# Minibinder design against a Pseudomonas lytic transglycosylase subunit

Target sequence: MLFAIALQESGARLRGHLMPWPWTLNVAGKPQRFARRDEACAALKQALIRHDPKRIDVGLGQTNLGYHPDRYHSACEALDPRANLAVTAALLRAHYADSGDWAVAAGRYHRPAGGKPAARYRRQFSQHWQRVQAVVASPRGPQP

Starting binder: DDDLADELGIDRDDVREFIRDMLEFIKALVKESPKDDEEVKRKVRLIRRILIEIAEEFGVPADEIRREFRKFERSLRR

Predicted starting complex, target first:
């Protein structure tokens, strides 16, 4: 489940492979990707000077820094893959406790109020999950 | 918006660092999952296969990656 969330939130292509990319920000609705962690950290610090933290999502799970201000020891810690996924898992578990369904929890992670955007996210999550299972079930070797 | 290698000029050293960070991602994935979960084991094998393909395309020695995955997969039995 966490891999499918990371693909949905921070997925990028690298030589044709869709992979979660840790060096990913969203600042005021604008996605930004960086080659290296230090570049992403510098950009994040600049974004925090210019924007409300509620407009900034960071890392593999795209944790919102404004709505989750106490989850990290520093803003750039949110870029760390282990720290980011631990926070993402904790937030998903809270939504699962409310809904009893991991697909519903994934939708609520993206949009806590639910509704059409959460339902769309849940369908996209399920599609990513099906694609991952199809690759495992039908290995074709190292092809594009 | 297409491929990170084209957009960002990602080189061999960037790919090596990305692969190390993906190992940390996999450790976090396993830590947050039940022990002996077959679905998690399948996902780890899939990620390993993809990372080896990417490493070979960028000239990163795949034996380093296979060694790290063998070490990590062995730790899953504990």
């Amino acid at each position: 489940m966490l891999f499918a969330i990371a693909l949905q939130e921070s997925g990028a292509r690298l030589r044709g492979h869709l992979m979660p990319w840790p060096w990913t920000l969203n600042v005021a609705g604008k996605p930004q990707r960086f080659a290296r962690r230090d570049e992403a950290c510098a950009a994040l610090k600049q974004a925090l000077i210019r924007h409300d933290p509620k407009r900034i999502d960071v890392g593999l799970g795209q944790t919102n820094l404004g709505y989750h201000p106490d989850r990290y020891h520093s803003a750039c810690e949110a870029l760390d893959p282990r720290a980011n996924l631990a926070v993402t898992a904790a937030l998903l578990r809270a939504h699962y406790a409310d809904s009893g369904d991991w697909a519903v929890a994934a939708g609520r992670y993206h949009r806590p109020a639910g509704g059409k955007p959460a339902a769309r996210y849940r369908r996209q999550f399920s599609q990513h999950w099906q694609r991952v299972q199809a690759v495992v079930a039908s290995p074709r070797g190292p092809q594009p | 918006d297409d491929d990170l290698a084209d957009e960002l000029g990602i080189d061999r050293d960037d790919v090596r660092e990305f692969i190390r960070d993906m190992l940390e991602f996999i450790k976090a994935l396993v830590k947050e999952s039940p022990k002996d979960d077959e679905e998690v084991k399948r996902k780890v094998r899939l990620i390993r296969r993809i990372l080896i393909e990417i490493a070979e395309e960028f000239g990163v020695p795949a034996d380093e990656i296979r060694r790290e995955f063998r070490k990590f997969e062995r730790s899953l039995r504990r």

No binding was measured; all structures and outcomes here were computed predictions.

## Asp1→Trp/Asp3→Trp

With Asp1→Trp/Asp3→Trp, predicted binding deteriorated versus the starting design. Binder Asp3 had rested on target Leu14 and hydrogen-bonded to the backbone of Arg15 and Gly16, while Asp1 had no stable partner. The mutant could not be placed reliably, leaving the cause open.

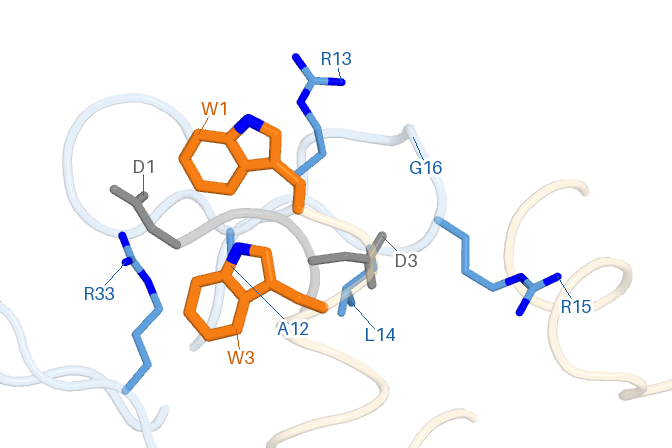
Asp1→Trp/Asp3→Trp near target Leu14, Arg15 and Gly16, with old side chains gray, new ones orange and target residues blue. The close-ups each come from a single predicted structure, whose polar contacts are dashed; the description keeps to bonds found in a majority of the models.

## Asp2→Glu/Lys31→Ile/Leu46→Tyr/Ile47→Ala

After these replacements, predicted affinity roughly matched the working design, still the starting sequence. Binder Leu46 had lain against target Val132, Val135 and Val136, and Ile47 against Phe3; the other positions made little or no contact. The new pose was uncertain.

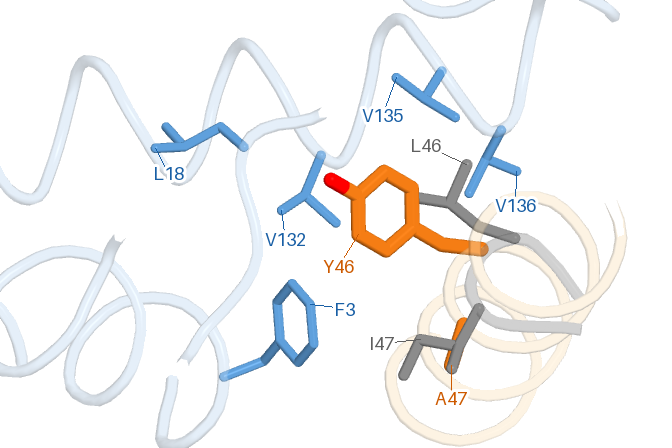
Leu46→Tyr/Ile47→Ala near target Phe3, Val132, Val135 and Val136.

## Asp21→Glu/Ile50→Met/Ile54→Val/Glu57→Arg

These replacements left predicted binding about as it was. The original side chains had met target Trp23, His17, Met19, Leu14 and Arg15, but no dependable pose showed what the new ones did.

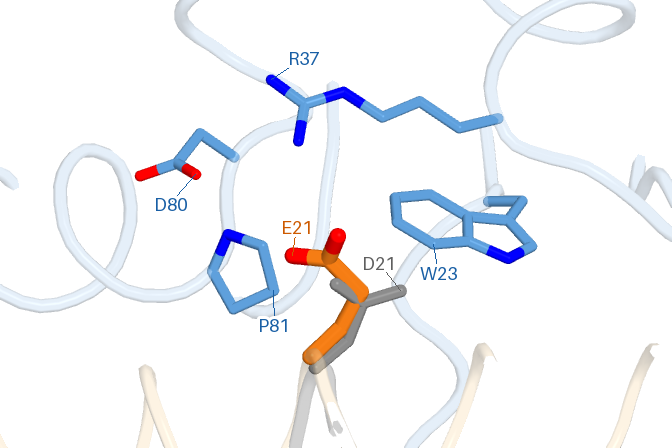
Asp21→Glu near target Trp23 and Arg37.

## Lys27→Asp

With Lys27→Asp, predicted binding held steady. The lysine had no lasting contact, whereas the aspartate formed a salt bridge with target Arg82. Binder Glu24 lost its own bridge to that arginine and sat near target Asp80, so the changes may have cancelled.

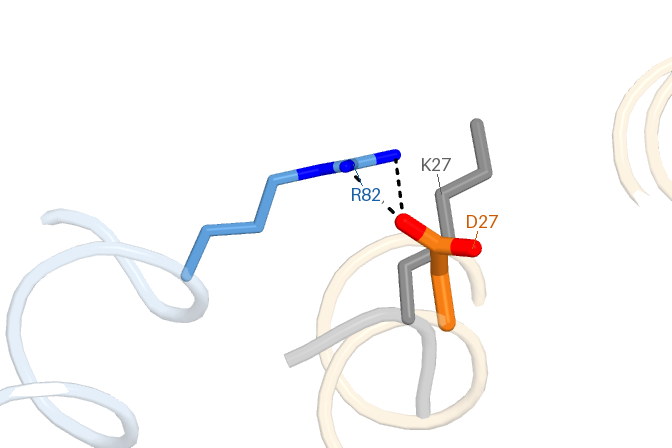
Lys27→Asp beside target Arg82.

## Asp1→Phe/Asp3→Met/Glu39→Asp

After these replacements, the binder showed a predicted loss in affinity and no trustworthy pose. Binder Glu39 had only grazed target Trp129. Hydrophobic residues again displaced Asp1 and Asp3, hinting that this end suited polar side chains.

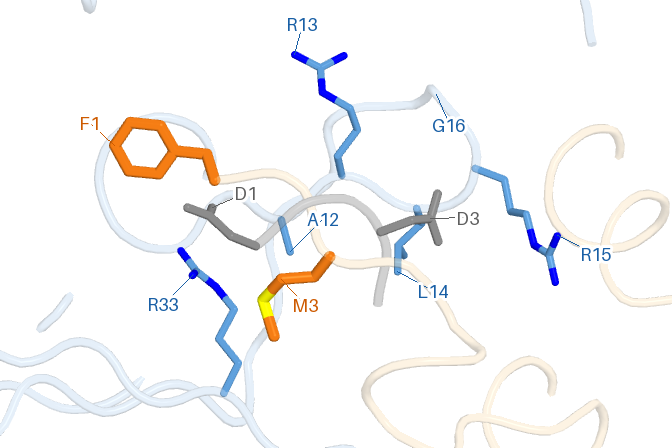
Asp1→Phe/Asp3→Met near target Leu14, Arg15 and Gly16.

## Glu57→Phe

Glu57→Phe in helix 3 weakened predicted binding. The glutamate had lain against target Arg15. A bulky ring may have fitted poorly there, though the mutant's placement was too uncertain to tell.

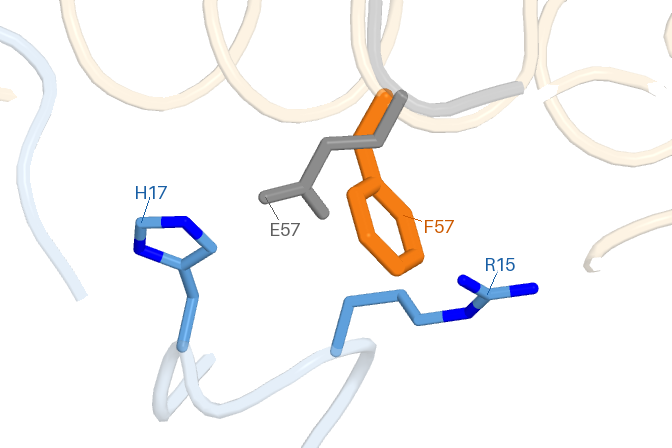
Glu57→Phe, laid onto the earlier design's pose, near target Arg15 and His17.

## Asp1→Ile/Asp2→Thr/Glu7→Gln/Leu29→Phe

Predicted binding deteriorated with this mutant. Of the replaced residues, only Leu29 had a firm contact, with target Leu2. Without a reliable pose, its enlargement could not be separated from the loss of N-terminal negative charge.

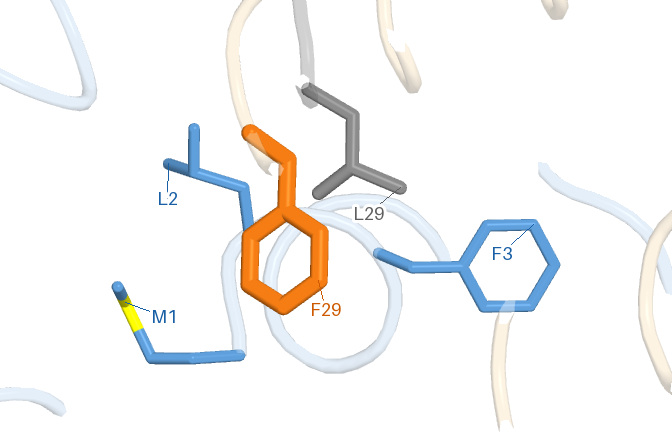
Leu29→Phe near target Met1, Leu2 and Phe3.

## Glu53→Tyr

After Glu53→Tyr, predicted affinity fell. The glutamate in helix 3 had touched target His17, a possible hydrogen-bond partner for a carboxylate. The tyrosine's contacts remained unresolved.

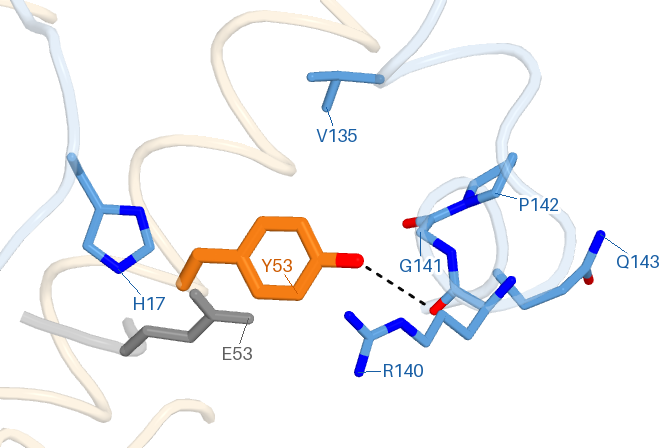
Glu53→Tyr near target His17 and Arg140.

## Asp1→Glu/Phe25→Met/Arg42→Met/Leu46→Val

These replacements weakened predicted binding and left the pose in doubt. Binder Phe25 had nestled among target Phe3, Ala6, Leu60 and Leu85, while Arg42 and Leu46 both met Val136. Losing the ring or shortening Leu46 plausibly cost hydrophobic packing.

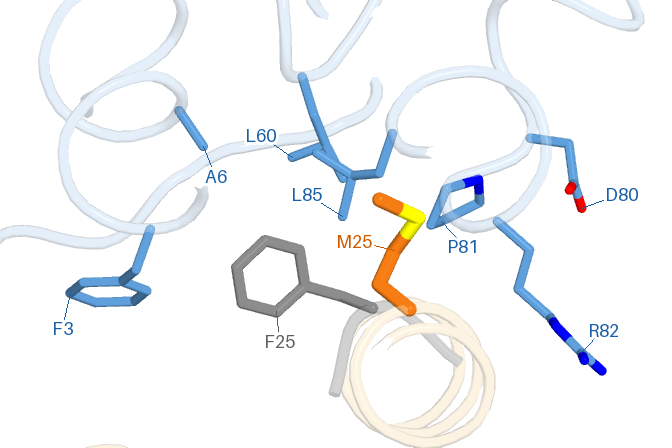
Phe25→Met, laid onto the earlier design's pose, near target Phe3, Ala6, Leu60 and Leu85.

## Lys43→Arg

With Lys43→Arg, predicted binding held steady. Both long, positive side chains leaned on target Trp129, so little changed chemically.

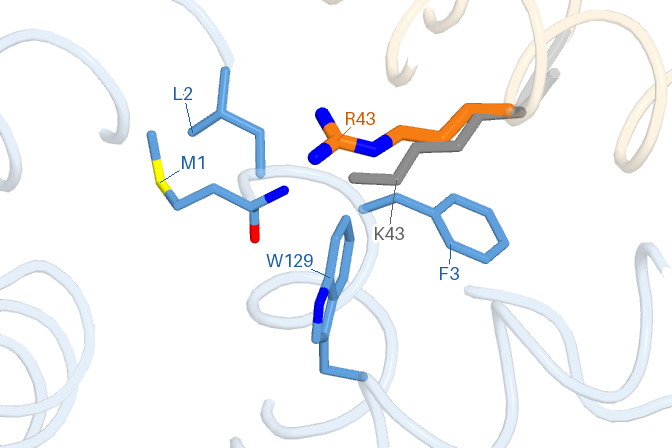
Lys43→Arg near target Trp129 and Phe3.

## Leu46→Tyr/Leu51→Ile

After Leu46→Tyr/Leu51→Ile, predicted affinity was on a par with the working design, which remained the starting sequence. The tyrosine kept target Val135 but lost Val132 and Val136, and Ile51 gave up a faint contact with Met19. The ring appeared to be tolerated.

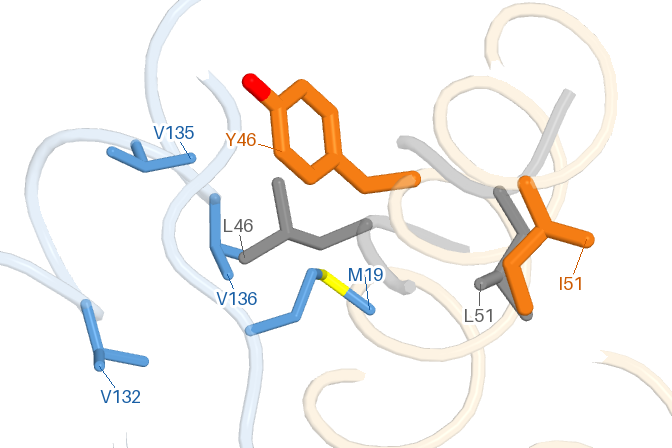
Leu46→Tyr/Leu51→Ile near target Met19, Val132, Val135 and Val136.

## Ile10→Met/Leu46→Tyr/Glu57→Ala

These replacements strengthened predicted binding, and the mutant became the working design. Binder Met10 kept target Trp21 and added Ala35, while Tyr46 now spanned Phe3 and Val135. Ala57 still touched target Arg15, which gained salt bridges from binder Asp3 and Asp6. Binder Glu53 also hydrogen-bonded to target His17. No replacement could be credited alone, and tyrosine had brought no gain in earlier combinations.

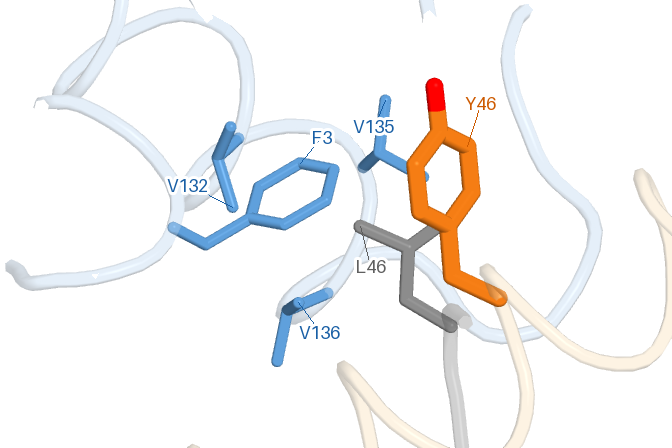
Leu46→Tyr near target Phe3 and Val135.

## Phe18→Tyr/Lys27→Asp/Lys35→Thr/Ile50→Asn

Predicted binding improved greatly over the working design, and all these replacements were carried forward. Binder Tyr18 kept the ring's packing on target Leu14, Trp21 and Pro22 and added a hydrogen bond to the Pro20 backbone. Asn50 retained contact with target His17 and Met19 while hydrogen-bonding to the histidine. Asp27 bridged to target Arg82, this time with Glu24's bridge intact; Thr35 found no stable partner. Adding polar bonds while preserving packing probably helped, though Lys27→Asp alone had been neutral.

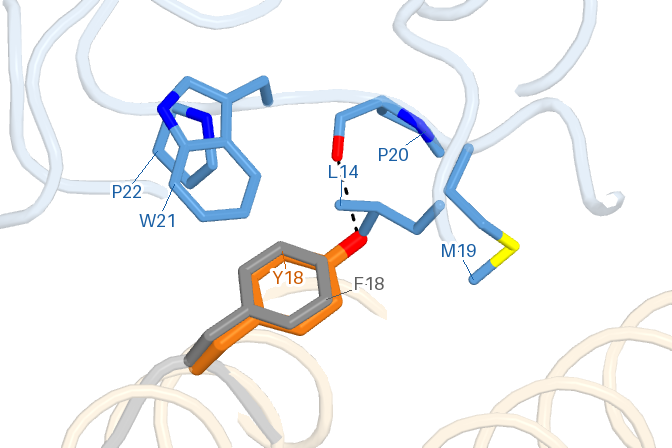
Phe18→Tyr near target Leu14, Pro20, Trp21 and Pro22.

## Asp3→Glu/Glu24→Asp/Arg42→Gln/Tyr46→Ala

After these replacements, the binder showed a large predicted loss in affinity. Binder Glu3, Asp24 and Gln42 preserved their predecessors' contacts with target Arg15, Arg82 and Val136, respectively. Tyr46 had covered target Phe3, Val135, Val136 and Pro142, whereas alanine only brushed Val135. Uncovering that hydrophobic patch was the likeliest cause, though it was not tested alone.

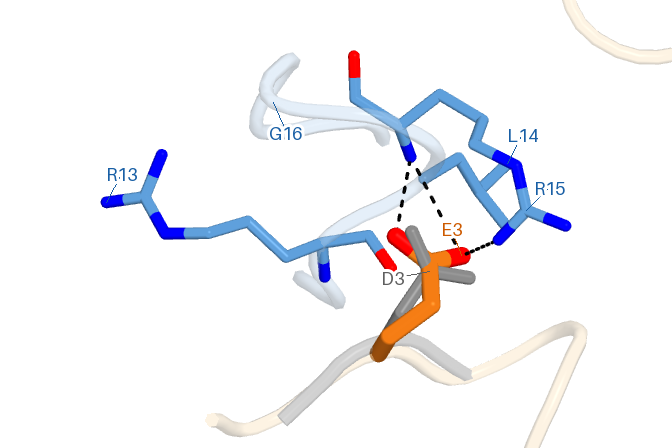
Asp3→Glu near target Leu14 and Arg15.

## Glu39→Val/Lys43→Glu

Glu39→Val/Lys43→Glu strengthened predicted binding and entered the working design. Both old side chains had rested on target Trp129. Val39 made only light contact, but Glu43 turned to target Phe3 and Val136 and hydrogen-bonded to Gln133. Binder Pro34 also reached target Trp102. The glutamate may have suited this mixed surface by offering both a carbon stem and a polar tip.

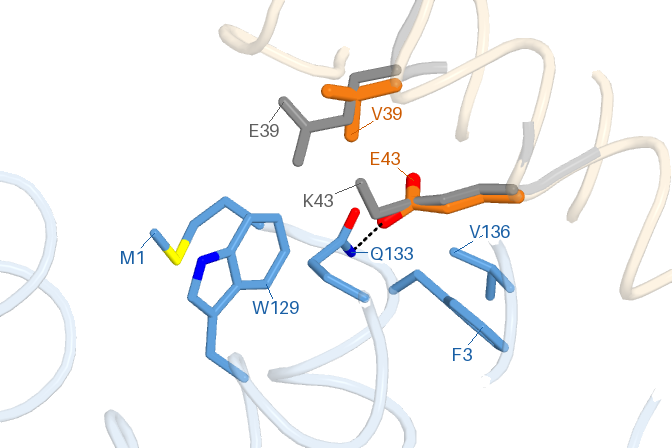
Glu39→Val/Lys43→Glu near target Phe3, Trp129, Gln133 and Val136.

## Ala5→Ser/Ala28→Leu/Val39→Gly

Predicted binding deteriorated sharply with this mutant. Binder Ser5 gained a hydrogen bond to target Arg15, and Leu28 met Arg82 and Leu85 as alanine had. However, binder Glu43 lost its bond to target Gln133, and Glu24 no longer lay against Arg82. Leucine may have crowded the site, or glycine loosened helix 3; the contacts did not settle which.

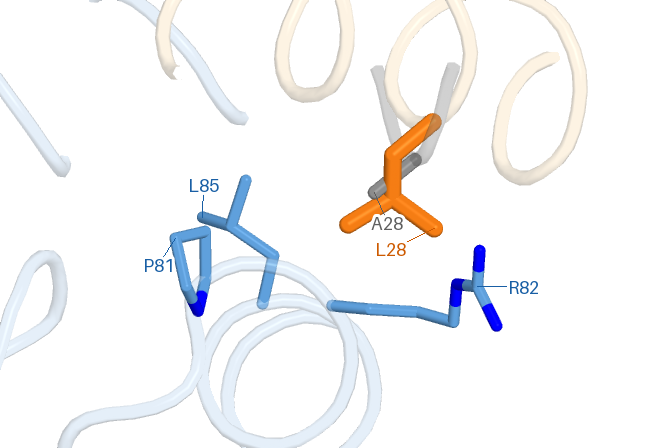
Ala28→Leu near target Arg82 and Leu85.

## Glu24→Met/Leu29→Arg

After Glu24→Met/Leu29→Arg, predicted affinity dropped steeply. Binder Met24 touched target Pro81 and Arg82 but could form no salt bridge. Arg29 kept target Leu2 and lost Phe3, bringing charge to a hydrophobic spot. Binder Pro34, Glu43 and Tyr46 also lost some packing, suggesting a wider disturbance.

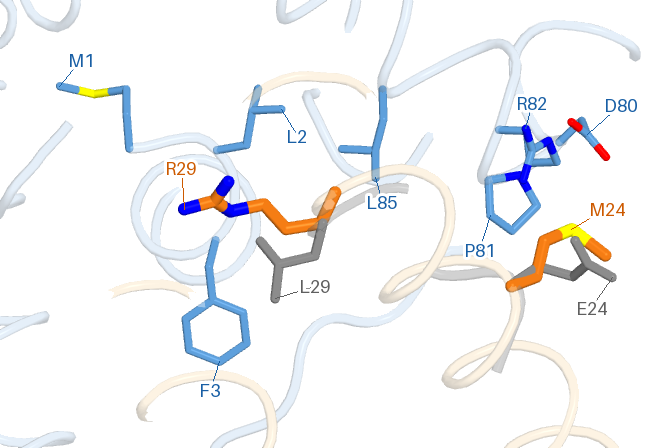
Glu24→Met/Leu29→Arg near target Leu2, Phe3, Pro81 and Arg82.

## Asp21→Pro

Asp21→Pro in helix 2 strengthened predicted binding and was kept. Both residues lay against target Trp23, but proline's nonpolar ring probably suited the indole better than a carboxylate did. Binder Leu29 added contact with target Leu85, and Thr35 with Trp129. The gain came even though Glu24 lost its Arg82 salt bridge and approached target Asp80.

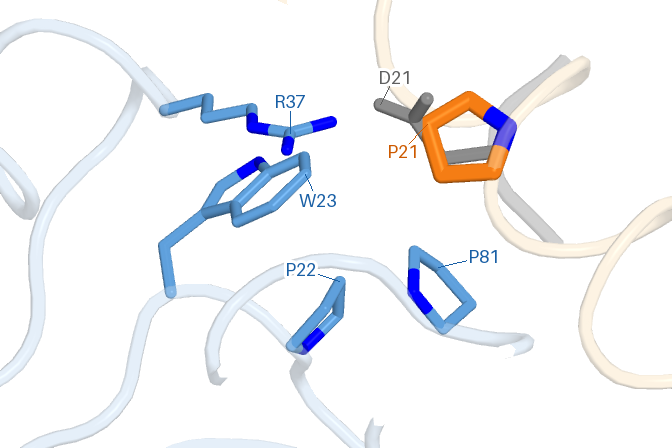
Asp21→Pro beside target Trp23.

## What the predictions favored

The Asp21→Pro mutant was the best design overall, with a confidently modelled interface and far stronger predicted binding than the start.

Final binder: DDDLADELGMDRDDVREYIRPMLEFIDALVKESPTDDEVVKREVRYIRRNLIEIAEAFGVPADEIRREFRKFERSLRR

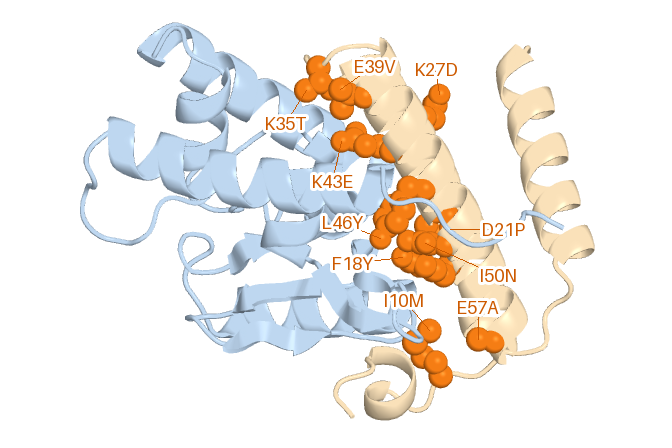
The final complex, with the target pale blue, the binder pale orange and side chains that differ from the start as orange spheres.

The predictions favored a hydrophobic centre: binder Phe25, Leu29 and Ile47 around target Phe3, a large side chain at 46 over Val135 and Val136, and proline at 21 against Trp23. At the binder's N-terminal end, Leu4, Leu8 and Met10 covered the target surface around Trp21 and Arg33.

They also favored side chains that both packed and hydrogen-bonded: binder Tyr18 to the target Pro20 backbone, Glu43 to Gln133, and Asn50 and Glu53 to His17 and Arg140. Acidic residues faced target arginines, with Asp3 and Asp6 at Arg15, Asp27 at Arg82 and Glu32 at Arg93.

The clearest replacements to avoid were Glu53→Tyr and Glu57→Phe, each predicted to weaken binding alone. Combined mutants argued more tentatively against hydrophobic residues at binder positions 1 and 3, small ones at 46, methionine at 24 or 25, leucine at 28, arginine or phenylalanine at 29, and glycine at 39.